Mutations in a minibinder designed against tail fiber protein

Target, tail fiber protein: MSLILQDTYGRPPTGDFLLHIYRRGKLIEVIDEKNLIVDNSKLIHARLLGGDVTNRSVTQIGFGTNPAPPTGGNTALTGAFVKLIDTVSYPATNQVRFAFSLGTAEANGMAISEFGLLTAGNMLYARKVRSAPLNKESDLTFAGTWTINF

Starting binder: NNEDLKEMMELLIFLAENIRILIEQLRQSGGGEESEQLIAQLISLIEQFAEQAELAIEEYEEQQQQ

Here is the predicted structure of the unmutated complex.
């Protein structure tokens, strides 16, 4: 009689995307939803774990124009305005939280349809698509957090 | 009610908390390019804070008229 051994693995990481959109400082929309952690995140995790860390930390937030639904095969944003994440924090032992904002002088004139977490090497880690494009104007500001749960 | 002012204050608190965190990171940085990037981020957040604070003052003054 042979025994079959089966391993149990922990849950895959998940992402929580929280965005507040303000017009002239007044809140007009909240997005509080899950996102897609794309296939290249596996490469990023493996390299970071193994110490091959150059340009592989998530350091940037991108605001792009591609409205297509997210897929694991996504590798980039389209026409993106990219900026540094404001802060990185660790609210729980299994979480990393990226705080970000988009100000009155940034990305004006874009039809923002997607958001992405990017490494310093510009590799896409996670992507969120908005249900409709948002025309960025100088009276709009964004403030948000993107939390990855392990 | 003052729901708009509450939401405006919440944005200011968000910006202020991130400013505080960046200042702590700057204090721990070794200078050079890392410090320059942190300073640029800090300036951007302070400018955002000032702009949104002006909007909040305007809203408060408008509510005092009614």
């Amino acid at each position: 009689m042979s025994l079959i051994l089966q391993d149990t693995y922990g849950r895959p990481p998940t992402g929580d995307f929280l965005l507040h959109i303000y017009r002239r400082g007044k809140l007009i929309e909240v997005i509080d939803e899950k996102n897609l952690i794309v296939d290249n995140s596996k490469l990023i995790h493996a390299r970071l774990l193994g110490g091959d860390v150059t340009n592989r930390s998530v350091t940037q937030i991108g605001f792009g124009t591609n409205p297509a639904p997210p897929t694991g095969g996504n590798t980039a944003l389209t026409g993106a305005f990219v900026k540094l994440i404001d802060t990185v924090s660790y609210p729980a032992t299994n979480q990393v939280r990226f705080a970000f904002s988009l100000g009155t002088a940034e990305a004006n004139g874009m039809a923002i349809s997607e958001f992405g977490l990017l490494t310093a090497g510009n590799m896409l880690y996670a992507r969120k698509v908005r249900s409709a494009p948002l025309n960025k104007e100088s009276d709009l500001t964004f403030a948000g957090t993107w939390t990855i749960n392990f | 009610n003052n729901e708009d002012l509450k939401e405006m204050m919440e944005l200011l608190i968000f910006l202020a908390e991130n400013i505080r965190i960046l200042i702590e990171q700057l204090r721990q940085s070794g200078g050079g390019e890392e410090s320059e990037q942190l300073i640029a981020q800090l300036i951007s957040l302070i400018e955002q804070f000032a702009e949104q604070a002006e909007l909040a003052i305007e809203e408060y003054e408008e509510q005092q008229q009614q």

All structures and binding outcomes described here are computed predictions, not measurements.

(1) If arginine is put in place of binder Glu59, predicted binding is worse than for the starting design, which serves as the reference until a variant improves on it. Glu59, in helix 2, forms a salt bridge with target Lys26. The variant cannot be placed reliably on the target, plausibly because the mutation brings like charges together.

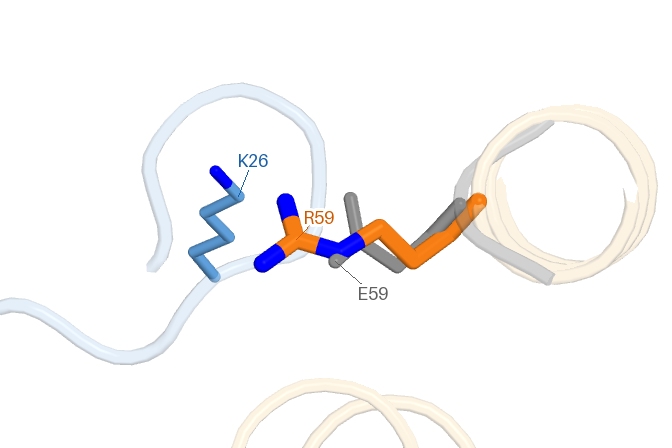
Arginine (new side chain, orange) in place of binder Glu59 (old side chain, gray), with target Lys26 (blue). The close-ups each come from a single predicted structure, whose polar contacts are dashed; the text goes by what most predictions agree on, which may be fewer bonds.

(2) Given isoleucine in place of Phe14, the binder is expected to bind worse than the reference. The phenyl ring extends from helix 1 onto target Ala99, Ala143 and Gly144, whereas isoleucine only grazes target Tyr22 and Ala143. The small strand residues probably leave a shallow surface that a broad ring covers better than a short, branched chain.

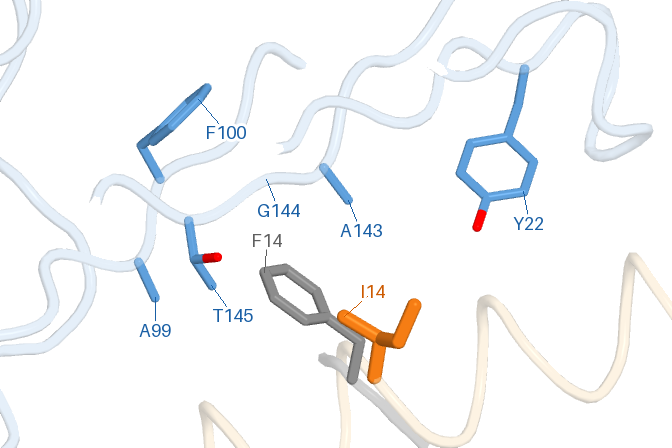
Isoleucine in place of binder Phe14, with target Tyr22, Ala99, Ala143 and Gly144.

(3) In the variant with lysine in place of Glu7, predicted recognition of the target about equals that of the reference. Either side chain at this helix 1 position rests against target Leu27, suggesting that the contact depends on the aliphatic stem they share more than on charge. Glu7 is retained.

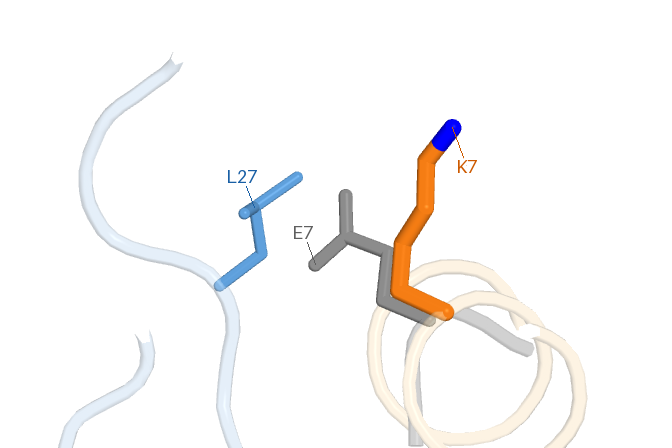
Lysine in place of binder Glu7, with target Leu27.

(4) Bearing valine in place of Leu55, the binder is predicted to bind less strongly. Leu55 of helix 2 lies against target Arg24, and the variant has no dependable bound arrangement. Valine is shorter and less suited to a helix, either of which could contribute.

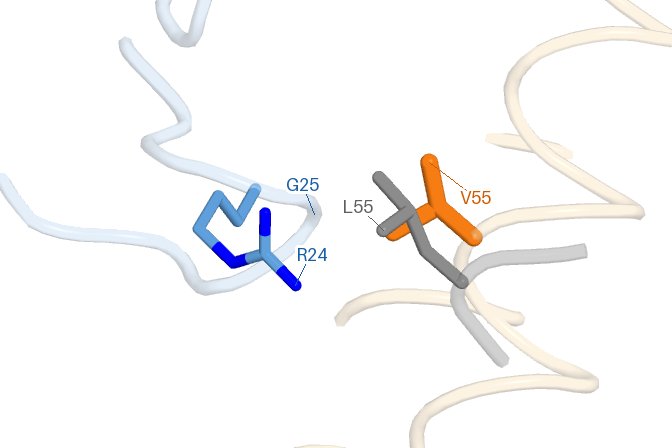
Valine in place of binder Leu55, with target Arg24 and Gly25.

(5) With arginine in place of binder Gln41, modelled engagement of the target persists essentially unchanged. From helix 2, both residues contact target Leu84 and hydrogen-bond to the backbone of target Ile85. Arginine appears simply to reproduce the role of glutamine, and it is not carried forward.

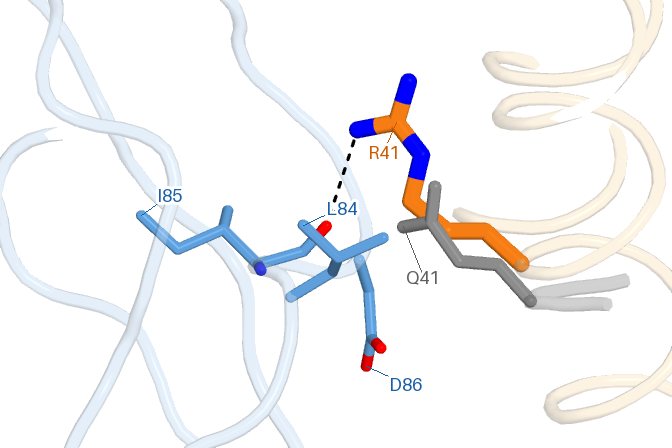
Arginine in place of binder Gln41, with target Leu84, Ile85 and Asp86.

(6) According to the prediction, the variant with glutamine in place of Met8 binds far worse than the reference. Met8 of helix 1 covers target Gly25 and Lys26, and the variant's position on the target is uncertain. Glutamine is similar in length, so the loss of a nonpolar side chain is the likelier cause.

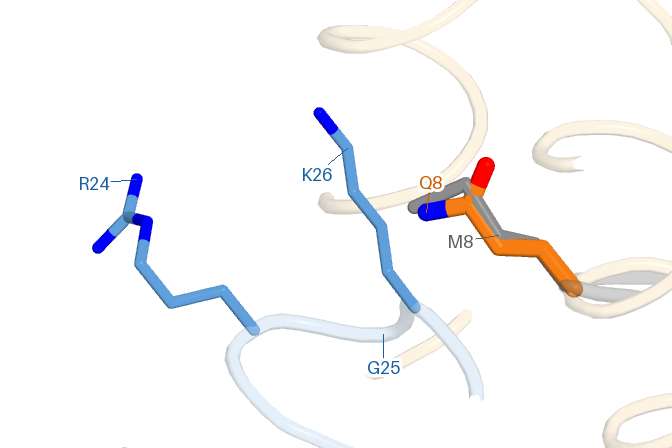
Glutamine in place of binder Met8, with target Arg24, Gly25 and Lys26.

(7) If the binder carries arginine in place of Leu22 and leucine in place of Gln37, predicted binding is far worse. In the reference, Leu22 of helix 1 meets target Thr87, and Gln37 of helix 2 meets target Leu84. No well-defined complex emerges for the variant, and the loss cannot be assigned to either mutation alone.

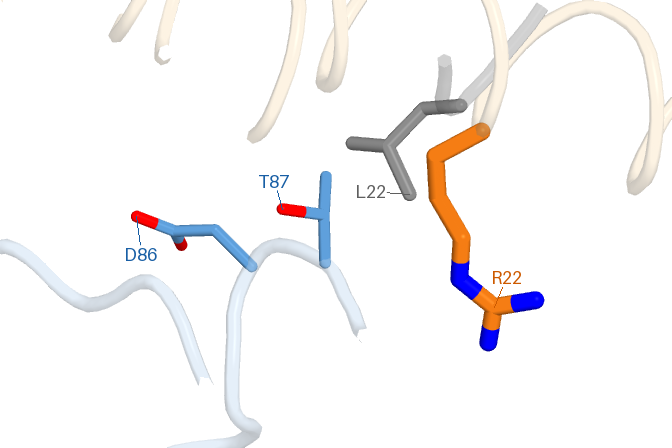
Arginine in place of binder Leu22, with target Asp86 and Thr87.

(8) Given alanine in place of Glu58 and leucine in place of Glu59, the binder is expected to bind worse. These helix 2 glutamates form salt bridges with target Arg24 and Lys26, respectively, and the variant does not dock convincingly. Lost charge complementarity is a reasonable explanation, in line with variant 1, although the share of each mutation is unknown.

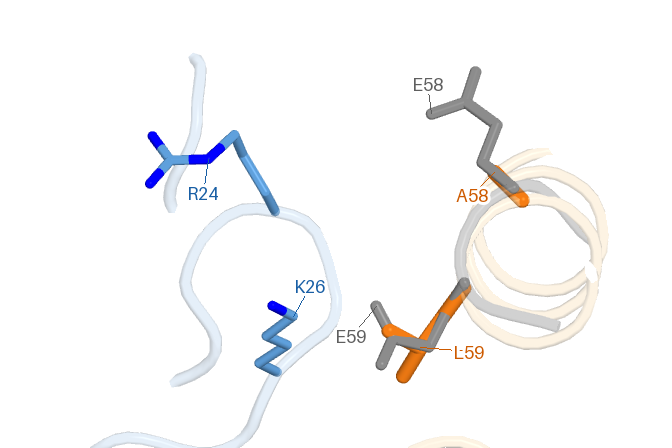
Alanine and leucine in place of binder Glu58 and Glu59, with target Arg24 and Lys26.

(9) In the variant with tyrosine in place of Asn18, predicted recognition is far poorer than in the reference. Asn18 of helix 1 fits against target Thr87 and hydrogen-bonds to it. The variant's binding mode is unresolved, but the much larger ring may both forfeit that bond and crowd the target strand.

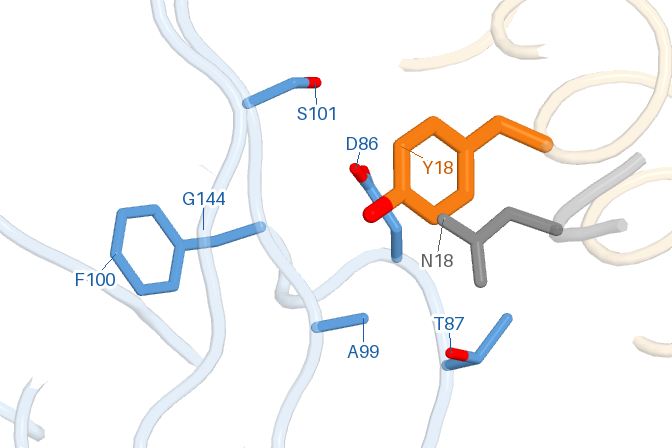
Tyrosine in place of binder Asn18, with target Asp86, Thr87, Ala99 and Ser101.

(10) Bearing lysine in place of Leu11, the binder has about the same predicted binding strength. Lysine keeps this helix 1 position's contact with target Tyr22 and adds a hydrogen bond to target Thr141. Elsewhere, binder Gln52 gains packing and a backbone hydrogen bond at target Gly25, while binder Glu58 loses its salt bridge to target Arg24 and binder Glu59 its packing against target Lys26. These changes may offset one another, and Leu11 stays.

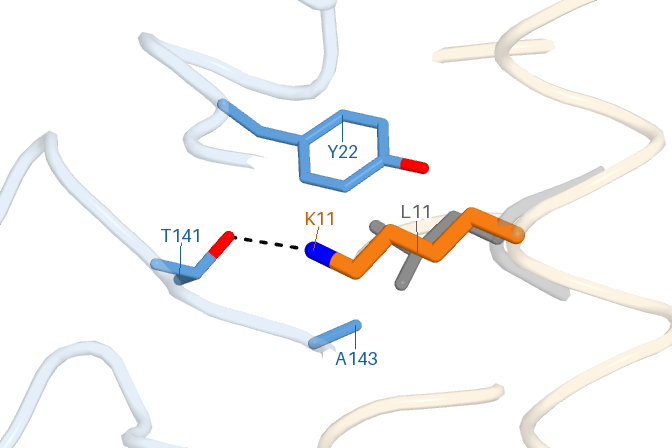
Lysine in place of binder Leu11, with target Tyr22, Thr141 and Ala143.

(11) With asparagine in place of binder Ser44, modelled engagement of the target strengthens. Ser44 of helix 2 has no consistent partner, whereas the longer asparagine hydrogen-bonds to target Lys83 and Glu106. An amide, being both acceptor and donor, suits this oppositely charged pair. The gain apparently outweighs losses at target Lys26, which gives up its salt bridge with binder Asp4 and its contact with binder Met8. This variant becomes the reference.

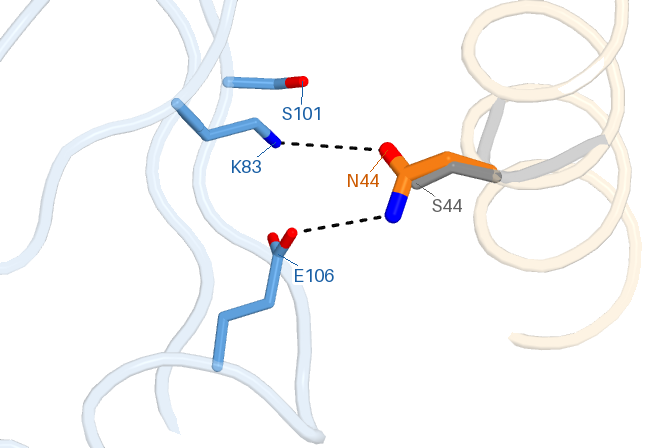
Asparagine in place of binder Ser44, with target Lys83, Ser101 and Glu106.

(12) According to the prediction, the variant with glutamate in place of Leu45 binds far worse than the new reference. Leu45 of helix 2 sits against target Asp86. The variant yields no trustworthy complex, possibly because a carboxylate here is repelled by the aspartate and is costly to bury.

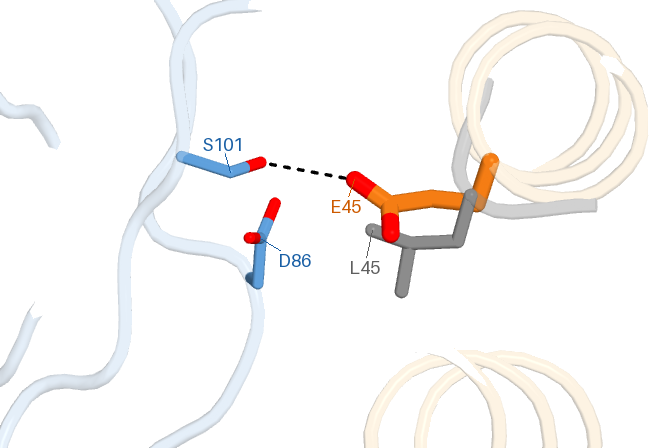
Glutamate in place of binder Leu45, with target Asp86 and Ser101.

(13) If lysine is put in place of binder Gln41, predicted binding is far better. In the current reference, Gln41 touches target Leu84 and hydrogen-bonds to the target backbone at Ile85 and Asp86. Lysine keeps the Leu84 and Ile85 interactions and lies against Asp86 instead of bonding to its backbone, while binder Asp4 regains its salt bridge with target Lys26. A positive charge near the aspartate may help, although no salt bridge appears there. This variant, carrying Lys41 and Asn44, becomes the reference.

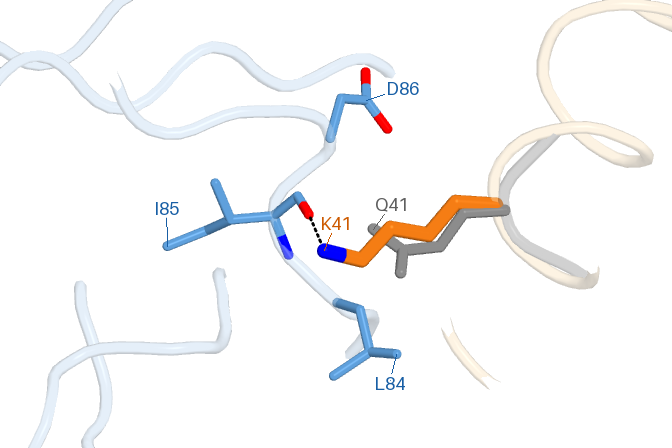
Lysine in place of binder Gln41, with target Leu84, Ile85 and Asp86.

(14) Given phenylalanine in place of Lys41, the binder is expected to bind far worse. The variant has no settled orientation on the target. A rigid, uncharged ring cannot donate lysine's hydrogen bond to the backbone of target Ile85 and is probably a poor neighbour for target Asp86.

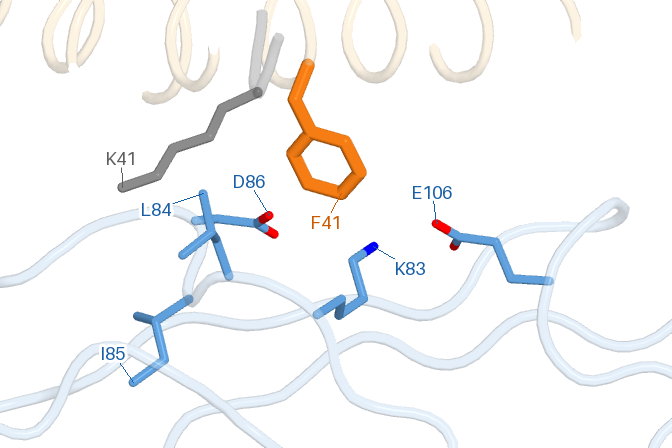
Phenylalanine in place of binder Lys41, superposed on the reference pose, with target Leu84, Ile85 and Asp86.

(15) In the variant with arginine in place of Asn44, predicted recognition is poorer than in the reference. The hydrogen bonds to target Lys83 and Glu106 disappear, and arginine finds no lasting contact, perhaps because it is too long or is repelled by that lysine. Binder Asp4 also loses its salt bridge to target Lys26, and binder Gln48 its contact with target Gly103.

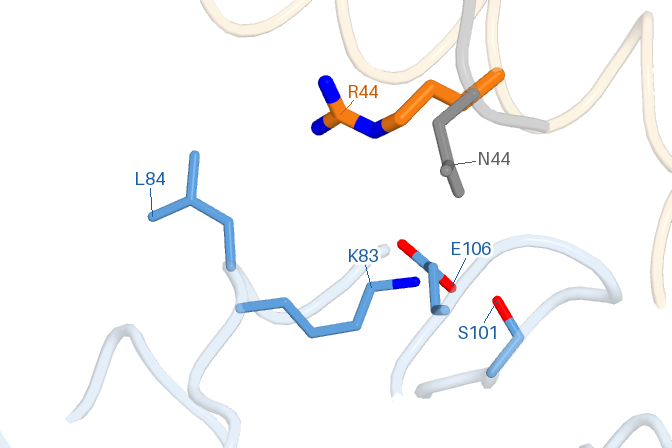
Arginine in place of binder Asn44, with target Lys83 and Glu106.

(16) Bearing arginine in place of Lys41, the binder is predicted to bind far less strongly. Arginine retains the interactions with target Leu84 and Ile85, but trades packing against target Asp86 for a hydrogen bond to its backbone. This restores the pattern of glutamine, which arginine also matches in variant 5. Positive charge alone therefore seems insufficient, and lysine's slimmer tip may fit better, although the contacts do not fully explain so large a difference.

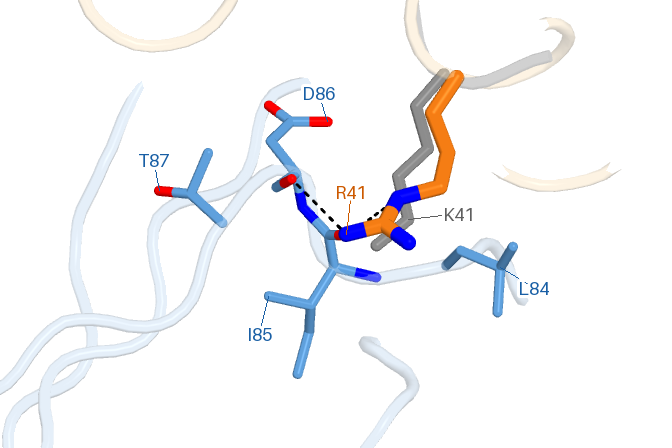
Arginine in place of binder Lys41, with target Leu84, Ile85 and Asp86.

(17) With lysine in place of binder Phe14, modelled engagement of the target falls sharply. The ring covers target Ala143 and Gly144 in the reference, and the variant cannot be positioned with confidence. Together with variant 2, this suggests that the patch needs a broad nonpolar face and tolerates a charged chain poorly.

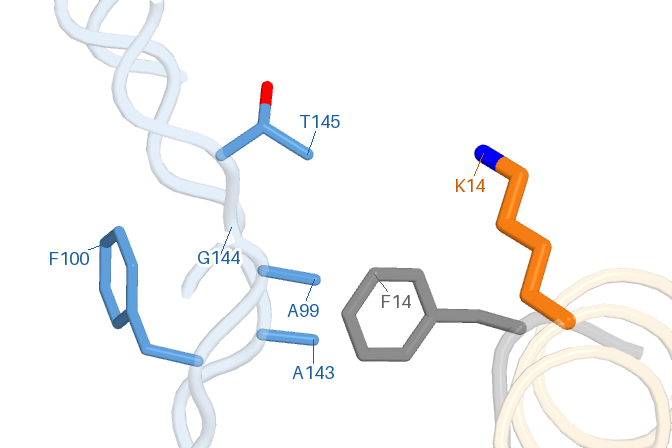
Lysine in place of binder Phe14, superposed on the reference pose, with target Ala99, Ala143 and Gly144.

(18) According to the prediction, the variant with asparagine in place of Glu7 and tyrosine in place of Leu11 binds better than the reference. Asn7 still touches target Leu27 but lacks the bond that Glu7 makes to its backbone in the reference. Tyr11 keeps the contact with target Tyr22, extends to target Ala143 and hydrogen-bonds to target Thr141. Binder Glu51 gains packing against target Thr104, binder Gln52 meets target Gly25 and bonds to its backbone, and binder Asp4 loses its salt bridge with target Lys26. Tyrosine's wider coverage may contribute, but neither mutation is tested alone. Both are kept.

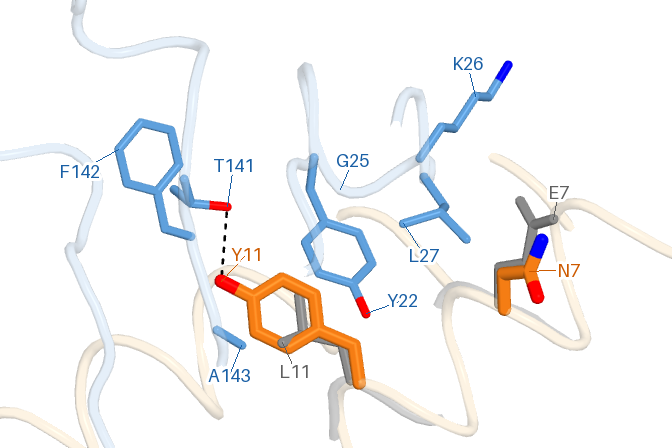
Asparagine and tyrosine in place of binder Glu7 and Leu11, with target Tyr22, Leu27, Thr141 and Ala143.

Variant 18 is the best design overall, combining Asn7, Tyr11, Lys41 and Asn44. It is predicted to bind far better than the starting design, and its interface is modelled with confidence.

Final binder: NNEDLKNMMEYLIFLAENIRILIEQLRQSGGGEESEQLIAKLINLIEQFAEQAELAIEEYEEQQQQ

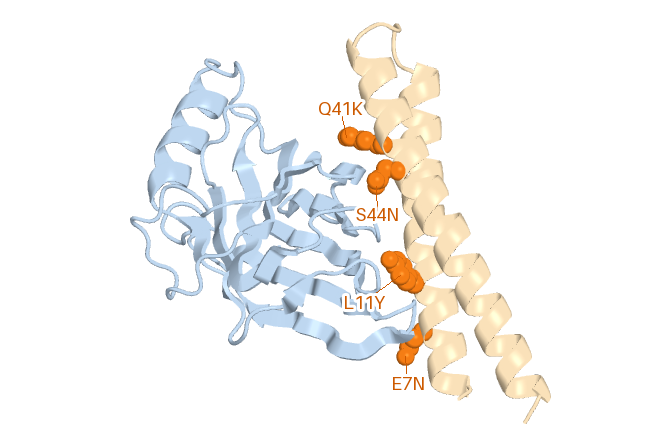
The final complex, with the target pale blue, the binder pale orange and the side chains that differ from the start as orange spheres.

On binder helix 1, the predictions favor an aromatic ring at position 14 over target Ala99, Ala143 and Gly144, nonpolar methionine at 8 against target Gly25 and Lys26, and a compact hydrogen-bonding residue at 18 beside target Thr87. Tyrosine at 11, spanning target Tyr22, Thr141 and Ala143, is favored in combination with asparagine at 7. Both positions also tolerate lysine.

On binder helix 2, they favor lysine specifically at 41, along target Leu84 to Asp86, and a short amide at 44 linking target Lys83 and Glu106. Leucine suits positions 45 and 55, against target Asp86 and Arg24, and an acidic residue at 59 complements target Lys26.

The predictions disfavor placing like charges together, as with glutamate at binder position 45 or arginine at 44 or 59. They also argue against isoleucine or lysine at 14, glutamine at 8, valine at 55, bulky rings at 18 or 41, and the pairing of arginine at 22 with leucine at 37. Even the conservative exchange of lysine for arginine at 41 carries a large predicted cost, so side-chain shape appears to matter alongside charge.